The target is a Stage 0 sporulation protein A homolog from Eubacteriales. Its site is largely helical, with acidic side chains lying among hydrophobic ones, and the binder is a nanobody. All structures and binding effects here are computational predictions, with no experimental measurements behind them.

Target sequence: MNTEILIIEDDDLVRQGIVDILELKGWNAVAAKSCSEALVRIRGEEYMLYVLDMKLPDGNGIMLCREIRRYTDNPILFLSAYDSEEFIVEGFGAGANDYVIKPFRTFEFIARIKALLRRTGMQNGKKVKKGIKSGEYELDLQKQILQKDGVRIDLTRTEYQILCSLLANAPNLVAREFLLDTIWDFNENYIDDNTLSVHMNRLRKKLTAENEQDPIETKRGVGYAWTLKAEDVYDEI

Starting nanobody: QLQLVESGGGLVQAGGSMRLSCAASRNTVNYRMGWHRQAPGKQRELVAKIIGLLIEYADSVKGRFTISRDNTKNTVYLQMNSLKVEDTAVYYCAALRLMRRESYWGQGTQVTVSS

Structure prediction before any mutation:
């Protein structure tokens, strides 16, 4: 069922808490408490989102993430007890789209789920997105113009492409691989991670003065995220 | 694994319009989706691409062609207006993740523009 979220978590309290939170928001949740239960579900149905604990009694979430990717590209959100770079990088390498550290705040969890579902098109009906607003920043998608407090910030094509991807996915992490695929010319195939970092640093300098809080978070080994709340603006015509 | 099926091609008079559809067997949100075309005796060329909210067109079709997607139907569209004889080609849908060396292509649909 594309309308359901699969929760894979062995801890009874955490699993029930997640199910309760999701159902309160109007999402249908299906739960599995082990890898073996999860595999039956994954092979039997496609879900609109997978919430996956990294540690399970009969396996690990990395292996399940790879299995899910055999059937679907729908989003995967990891739950991790550890803020270890190594585990997070491995999860994204296996196909995860974002993660949350346990214990987690409900509003953070919900915000990340909403963003993942929004980018898959589960918010139907709006065909003409005009822009994205976030704090002092306004991105006009039609004119490809960024303003901060009403003042235009001149971006290169590459900087605009990076910013657009970050804002469209906020507050979720955007993998370096996705950003690289976004900014390359079709006929100029490959540019390495160092080039992305250069463009990212140039973008950061254009967005904030030295004493201002940087809206872009780097997650080393994984990617980048826009940390301010972002809202889509639609054309009323 | 990922299957792409094009439809909507055919014969059309110059100046006319046509809409191509590319149905994917599953969600393509993490892919760069694109339309390519190959005219007789020529190399395949990019026509339009879409990744996330970012869209680009070949210079030869800019202003005349529009790419769009409907993620609820796993479908990407190419609206072709003001068609020219030079637009005659087999049109292919592609789903790419270049950093992962993944590419999936449809079988193609013929578009013929008569004068």

Numbering is sequential along each chain, not by an antibody scheme. At the start, the nanobody's CDR1 loop meets target D73, N74 and R119. CDR2 lies against target residues including C164, F178 and T182 and forms a salt bridge to R157, while CDR3 reaches target E177 and D181.

The first candidate, N30F+L98R, is predicted to boost binding. In CDR1, N30 hydrogen-bonds to target R119, whereas phenylalanine lays its ring against N97, R119 and F178. In CDR3, R98 keeps leucine's backbone hydrogen bond to target D181, adds contact with W184 and forms a salt bridge to D185. Binder R32 and K49 also engage that aspartate. Both ring burial and charge pairing could help, but their effects cannot be separated here. This becomes the current lead.

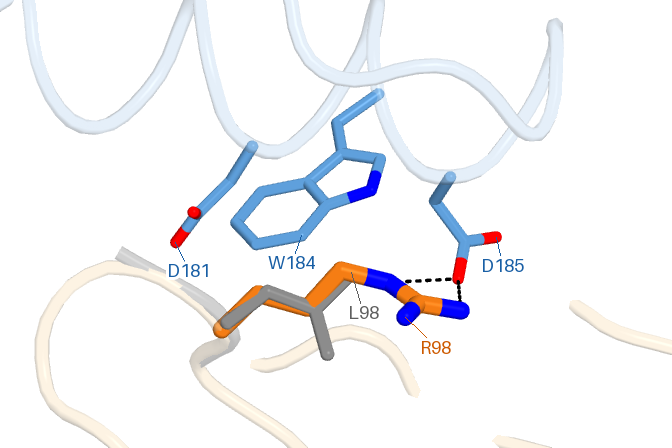
L98R near target D181, W184 and D185, with the old side chain in gray, the new one in orange and target residues in blue. Throughout, dashed lines are the polar contacts of just the one model drawn; only those that persist from model to model count as bonds in the text.

With T28V+F30H, computed binding goes down. Neither threonine nor valine at CDR1 position 28 holds a lasting contact with the target. H30 still touches target F178 but lets go of N97 and R119, and binder R98 loses its backbone bond to target D181. The smaller, more polar ring may cover this patch less well, though T28V could contribute too. The current lead stays.

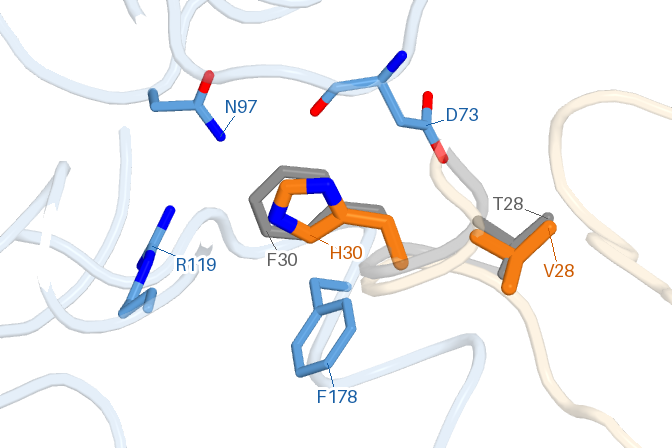
F30H and T28V, shown with target D73, N97, R119 and F178.

E56M, in CDR2, is expected to be a weaker binder than the current lead. Glutamate rests against target F186 and forms a salt bridge to R157. Methionine keeps only the F186 contact, and binder I51 and R100 also lose some packing. The charge pair appears to be worth more here than extra hydrophobicity, and E56 is retained.

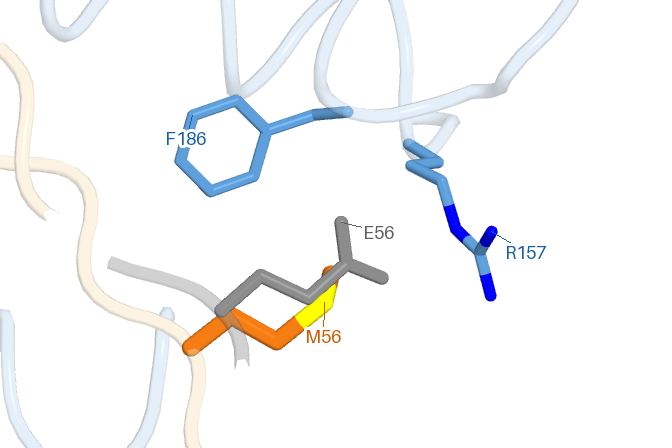
E56M beside target R157 and F186.

R98K leaves the prediction about where it was. Lysine preserves the backbone bond to target D181 and the contact with W184, but loses arginine's packing and salt bridge with D185. This suggests that the bridge from position 98 adds little, perhaps because binder R32 and K49 already pair with the same aspartate. The current lead keeps arginine.

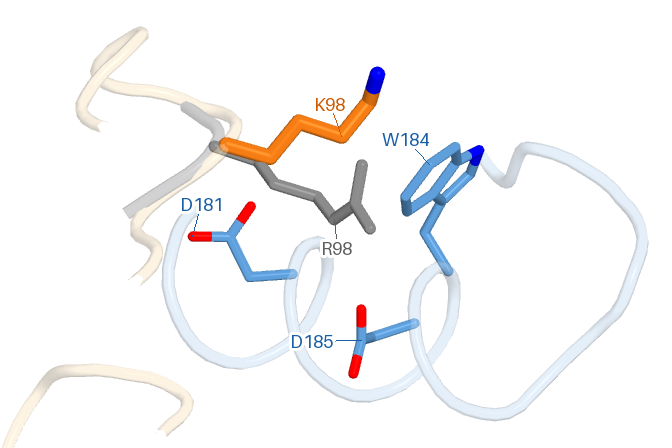
R98K with target D181, W184 and D185.

In CDR1, R26Y makes no clear difference to computed binding. Arginine only grazes the target from R69 to D73, while tyrosine settles against T72 and D73. Binder N27 gains a hydrogen bond to target N74, but binder R98 loses its backbone bond to target D181. These changes may offset each other, and the mutation is not carried forward.

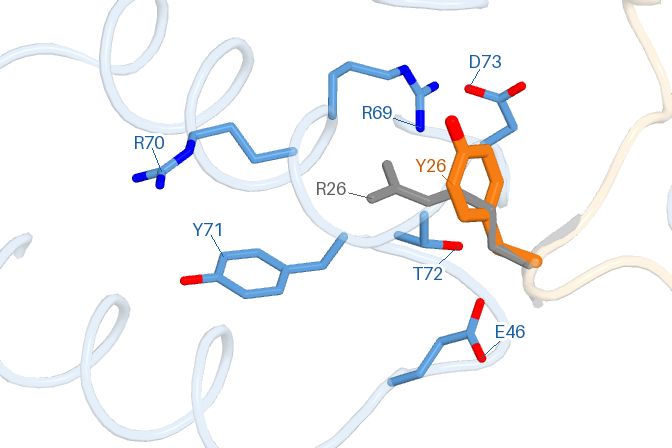
R26Y alongside the target stretch from R69 to D73.

R32E+R98Y comes out far behind in the prediction. In the current lead, both arginines, in CDR1 and CDR3 respectively, form salt bridges to target D185. The candidate cannot be placed reliably on the target, so there are no new contacts to interpret. Removing both positive charges and putting a negative one near an aspartate is a plausible cause, although tyrosine's bulk could also matter. Both mutations are dropped.

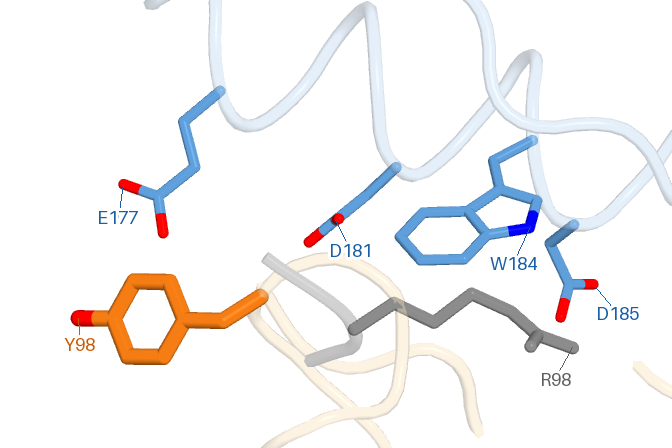
R98Y, with the candidate laid onto the earlier design's pose, near target E177, D181, W184 and D185.

The CDR2 pair K49S+L54V is less likely to bind, by the model. K49 touches target F186 and holds D185 through a salt bridge and a hydrogen bond to its backbone; the short serine makes no lasting contact. L54 spans target Y160, Q161, C164 and F186, whereas valine meets only Q161 and T182. CDR1 gains polar links to target D73 and N74, but other binder residues lose packing around target D185 and F186. Lost reach at either position could explain the result, and the current lead stands.

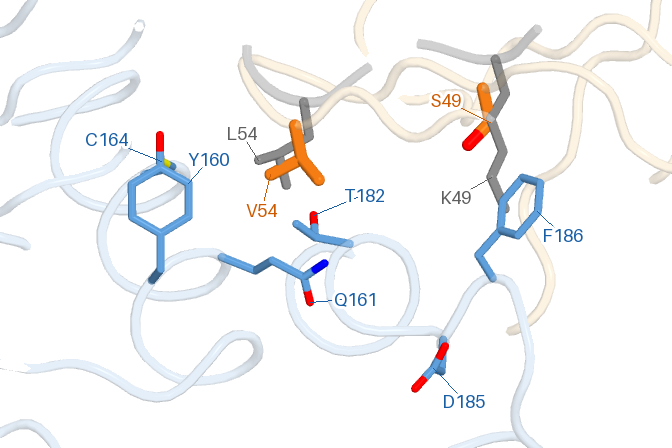
L54V and K49S among target Y160, Q161, C164, T182, D185 and F186.

F30Y+I55V comes out roughly level in the prediction. Y30 stays against target F178, exchanges R119 for D73 and hydrogen-bonds to N97. In CDR2, I55 merely brushes target F186, while V55 makes a backbone hydrogen bond to Q144. Binder N27 also bonds to target N74. Position 30 seems to tolerate either large aromatic ring, but neither mutation is kept.

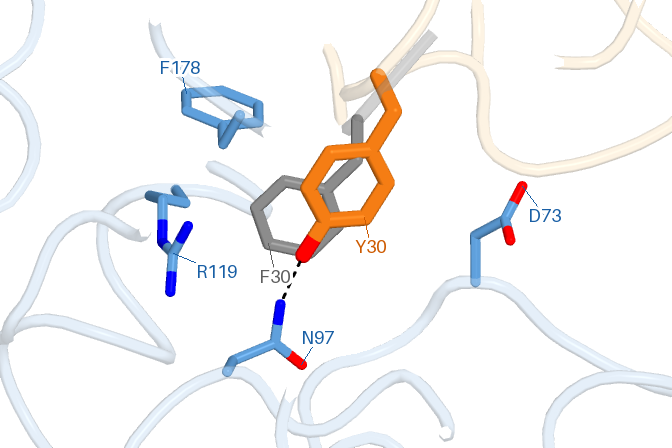
F30Y with target D73, N97, R119 and F178.

Computed binding goes up with V29I. This CDR1 valine leans on target R119, and isoleucine, one carbon larger, extends the contact to T120. Binder N27 also gains its hydrogen bond to target N74. Because that bond has appeared in candidates that brought no benefit, fuller packing against the helix is the likelier explanation. V29I joins the current lead.

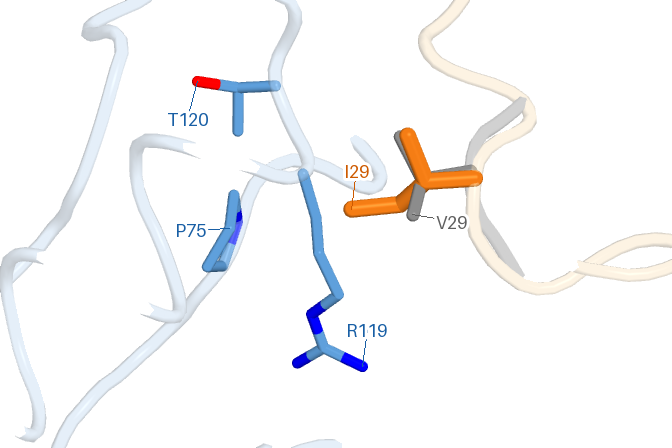
V29I next to target P75, R119 and T120.

I51L+M99H is expected to be a stronger binder. In CDR2, position 51 keeps target T182 and trades F178 for F186. In CDR3, methionine lies across target E177, L180, D181, W184 and Y190, with a backbone bond to D181. Histidine sits against D181, W184 and D185, hydrogen-bonding to D185 through both backbone and side chain.

The pose shifts as well: binder R32 gains a bond to the backbone of target F186 and a salt bridge to E188, while binder R26 releases target R69 to Y71. A hydrogen-bonding ring plausibly suits this acidic stretch, but either mutation could drive the gain. Both are carried forward.

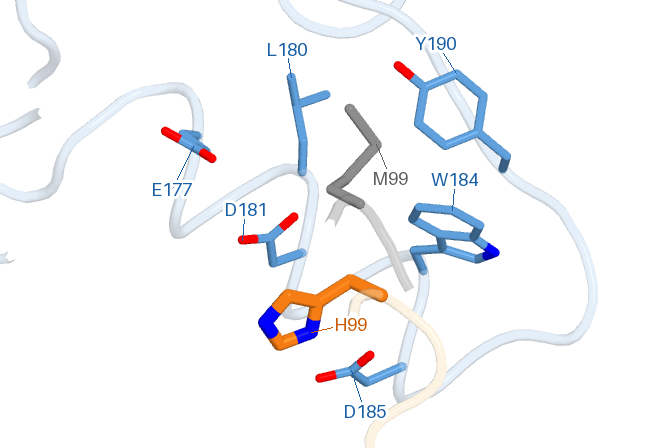
M99H among target E177, L180, D181, W184, D185 and Y190.

M33I+R98L comes out ahead in the prediction. CDR1 position 33 has no persistent target contact before or after, so any effect there is presumably indirect. Restoring leucine at 98 gives up contact with target W184 and the salt bridge that arginine now makes to E188, yet it keeps a backbone bond to D185 and rests against E188. Binder R32 gains a bond to the backbone of target D185, and binder H99 gains one to target D181. Neither mutation can be credited alone, but position 98 apparently needs no charge in this pose. This is the new current lead.

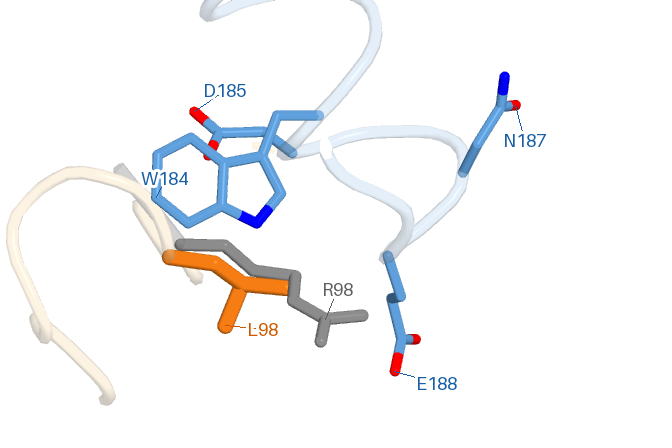
R98L beside target W184, D185, N187 and E188.

L54F is predicted to diminish binding. Like leucine, the CDR2 phenylalanine touches target Q161, C164 and F186, but it exchanges Y160 for T182. The contacts alone do not clearly explain the decline; a rigid, flat ring may fit this space less comfortably than a branched chain. Leucine stays.

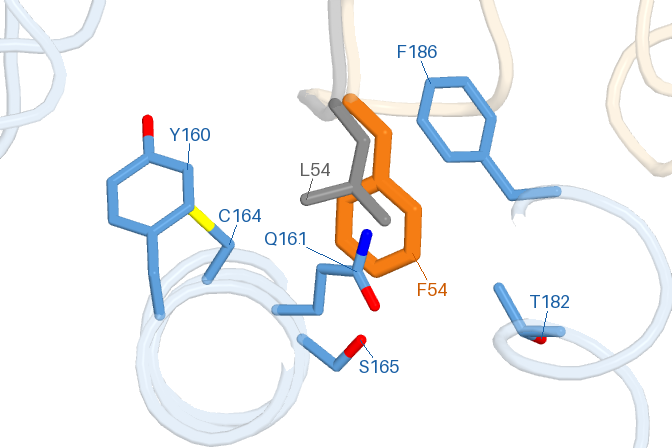
L54F with target Y160, Q161, C164, T182 and F186.

By the model, E56Y+R97Y is far less likely to bind. It removes the salt bridges from binder E56 to target R157 and from binder R97, in CDR3, to target D73. Y56 still touches target F186, but Y97 finds no stable partner. The pose shifts, with binder F30 leaving target F178 and binder R26 and Y31 taking up target D73. The result agrees with E56M and suggests that these charge pairs help orient the nanobody, though R97Y's own share is unknown. The current lead is unchanged.

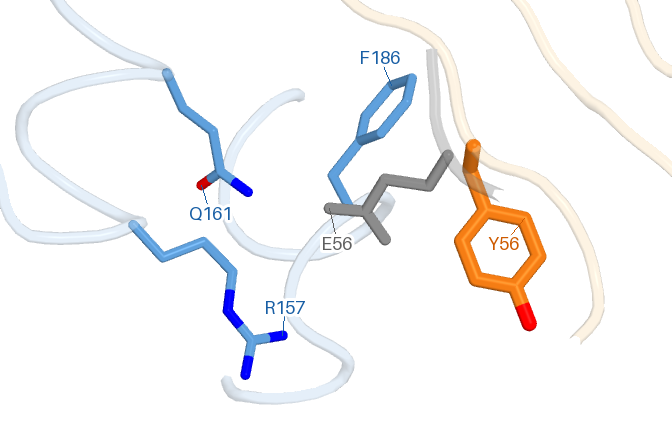
E56Y near target R157, Q161 and F186.

For K49R+H99R, computed binding goes down. R49 behaves much like lysine, bonding to the backbone of target F186 and remaining close to the positively charged R157. R99 forms salt bridges to target E177 and D181 and keeps the backbone bond to D185, but loses histidine's side-chain bond to D185. Histidine may fit better despite arginine's new charge pairs, or the larger group at 49 may carry a cost. Neither mutation is adopted.

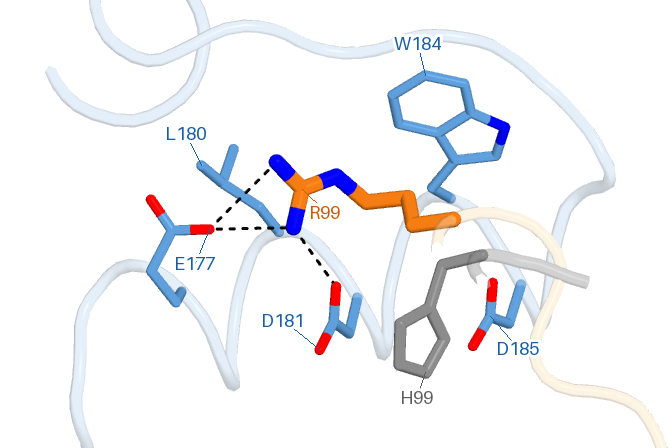
H99R with target E177, L180, D181, W184 and D185.

N27D is expected to bind about as well as the current lead. The CDR1 asparagine hydrogen-bonds to target N74, while aspartate has no regular partner. The pose shifts, and binder F30 loses contact with target R119. These losses do not explain the level outcome, which suggests that the N74 bond is dispensable. N27 remains.

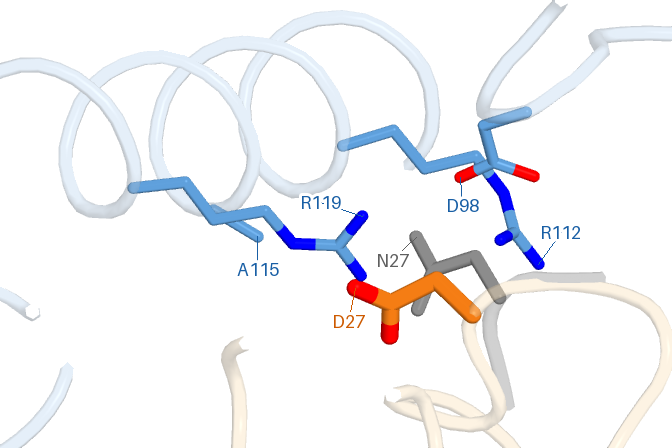
N27D, with the old binder laid onto the new pose, shown with target D98, R112, A115 and R119.

L98I leaves computed binding essentially unchanged. Both residues make the backbone bond to target D185 and touch E188, and isoleucine adds some packing against D185. This fits a position whose backbone may matter more than its exact side chain. The current lead keeps leucine.

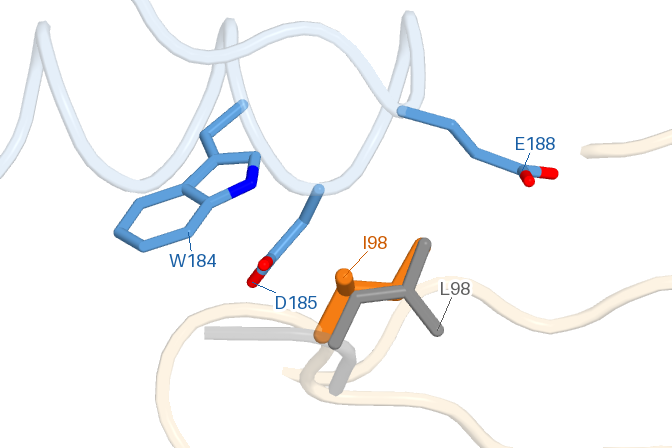
L98I next to target W184, D185 and E188.

The best design overall is the one that emerges from M33I+R98L. Relative to the start it carries V29I+N30F+M33I+I51L+M99H, with position 98 back at its original leucine. It is expected to be a far stronger binder than the starting nanobody, and its interface is predicted with confidence.

Final nanobody: QLQLVESGGGLVQAGGSMRLSCAASRNTIFYRIGWHRQAPGKQRELVAKILGLLIEYADSVKGRFTISRDNTKNTVYLQMNSLKVEDTAVYYCAALRLHRRESYWGQGTQVTVSS

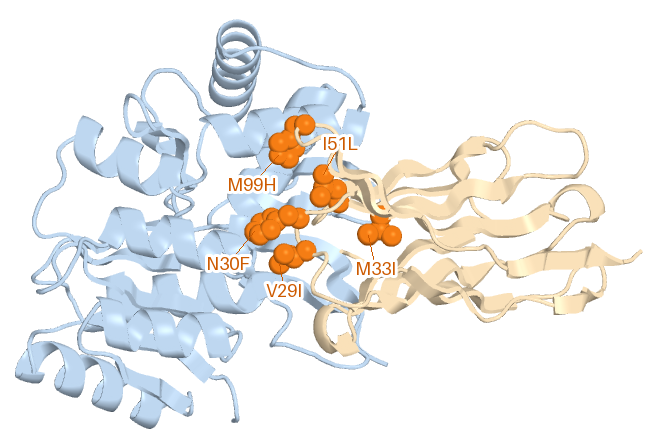
The whole final complex, with the target in pale blue, the binder in pale orange and side chains that differ from the start as orange spheres.

Against this target, the predictions favor a binder that hydrogen-bonds closely to the acidic stretch from D181 to E188. Binder R32 and K49 reach its backbone with long, basic side chains, H99 bonds to target D181 and D185, and binder position 98 supplies a backbone bond, with leucine and isoleucine serving about equally. Salt bridges flank this network: binder E56 with target R157, which has direct support from a single mutation, and binder R97 with target D73.

They also favor well-sized hydrophobic side chains. In CDR1, that means isoleucine at 29 against target R119 and T120, and phenylalanine or tyrosine at 30 against target F178. In CDR2, it means leucines at 51 and 54 around target F186. The preferences at 30, 32, 33, 49, 51, 97 and 99 are less certain because they rest on paired mutations.

By the model, the changes to avoid are removing the negative charge at 56 and putting phenylalanine at 54. The paired candidates also argue against stripping the basic side chains from 32, 49 or 97, shortening 54, or using histidine at 30. An extra salt bridge is no guarantee of better computed binding, so the predictions favor keeping the existing charge pairs and improving the fit around them.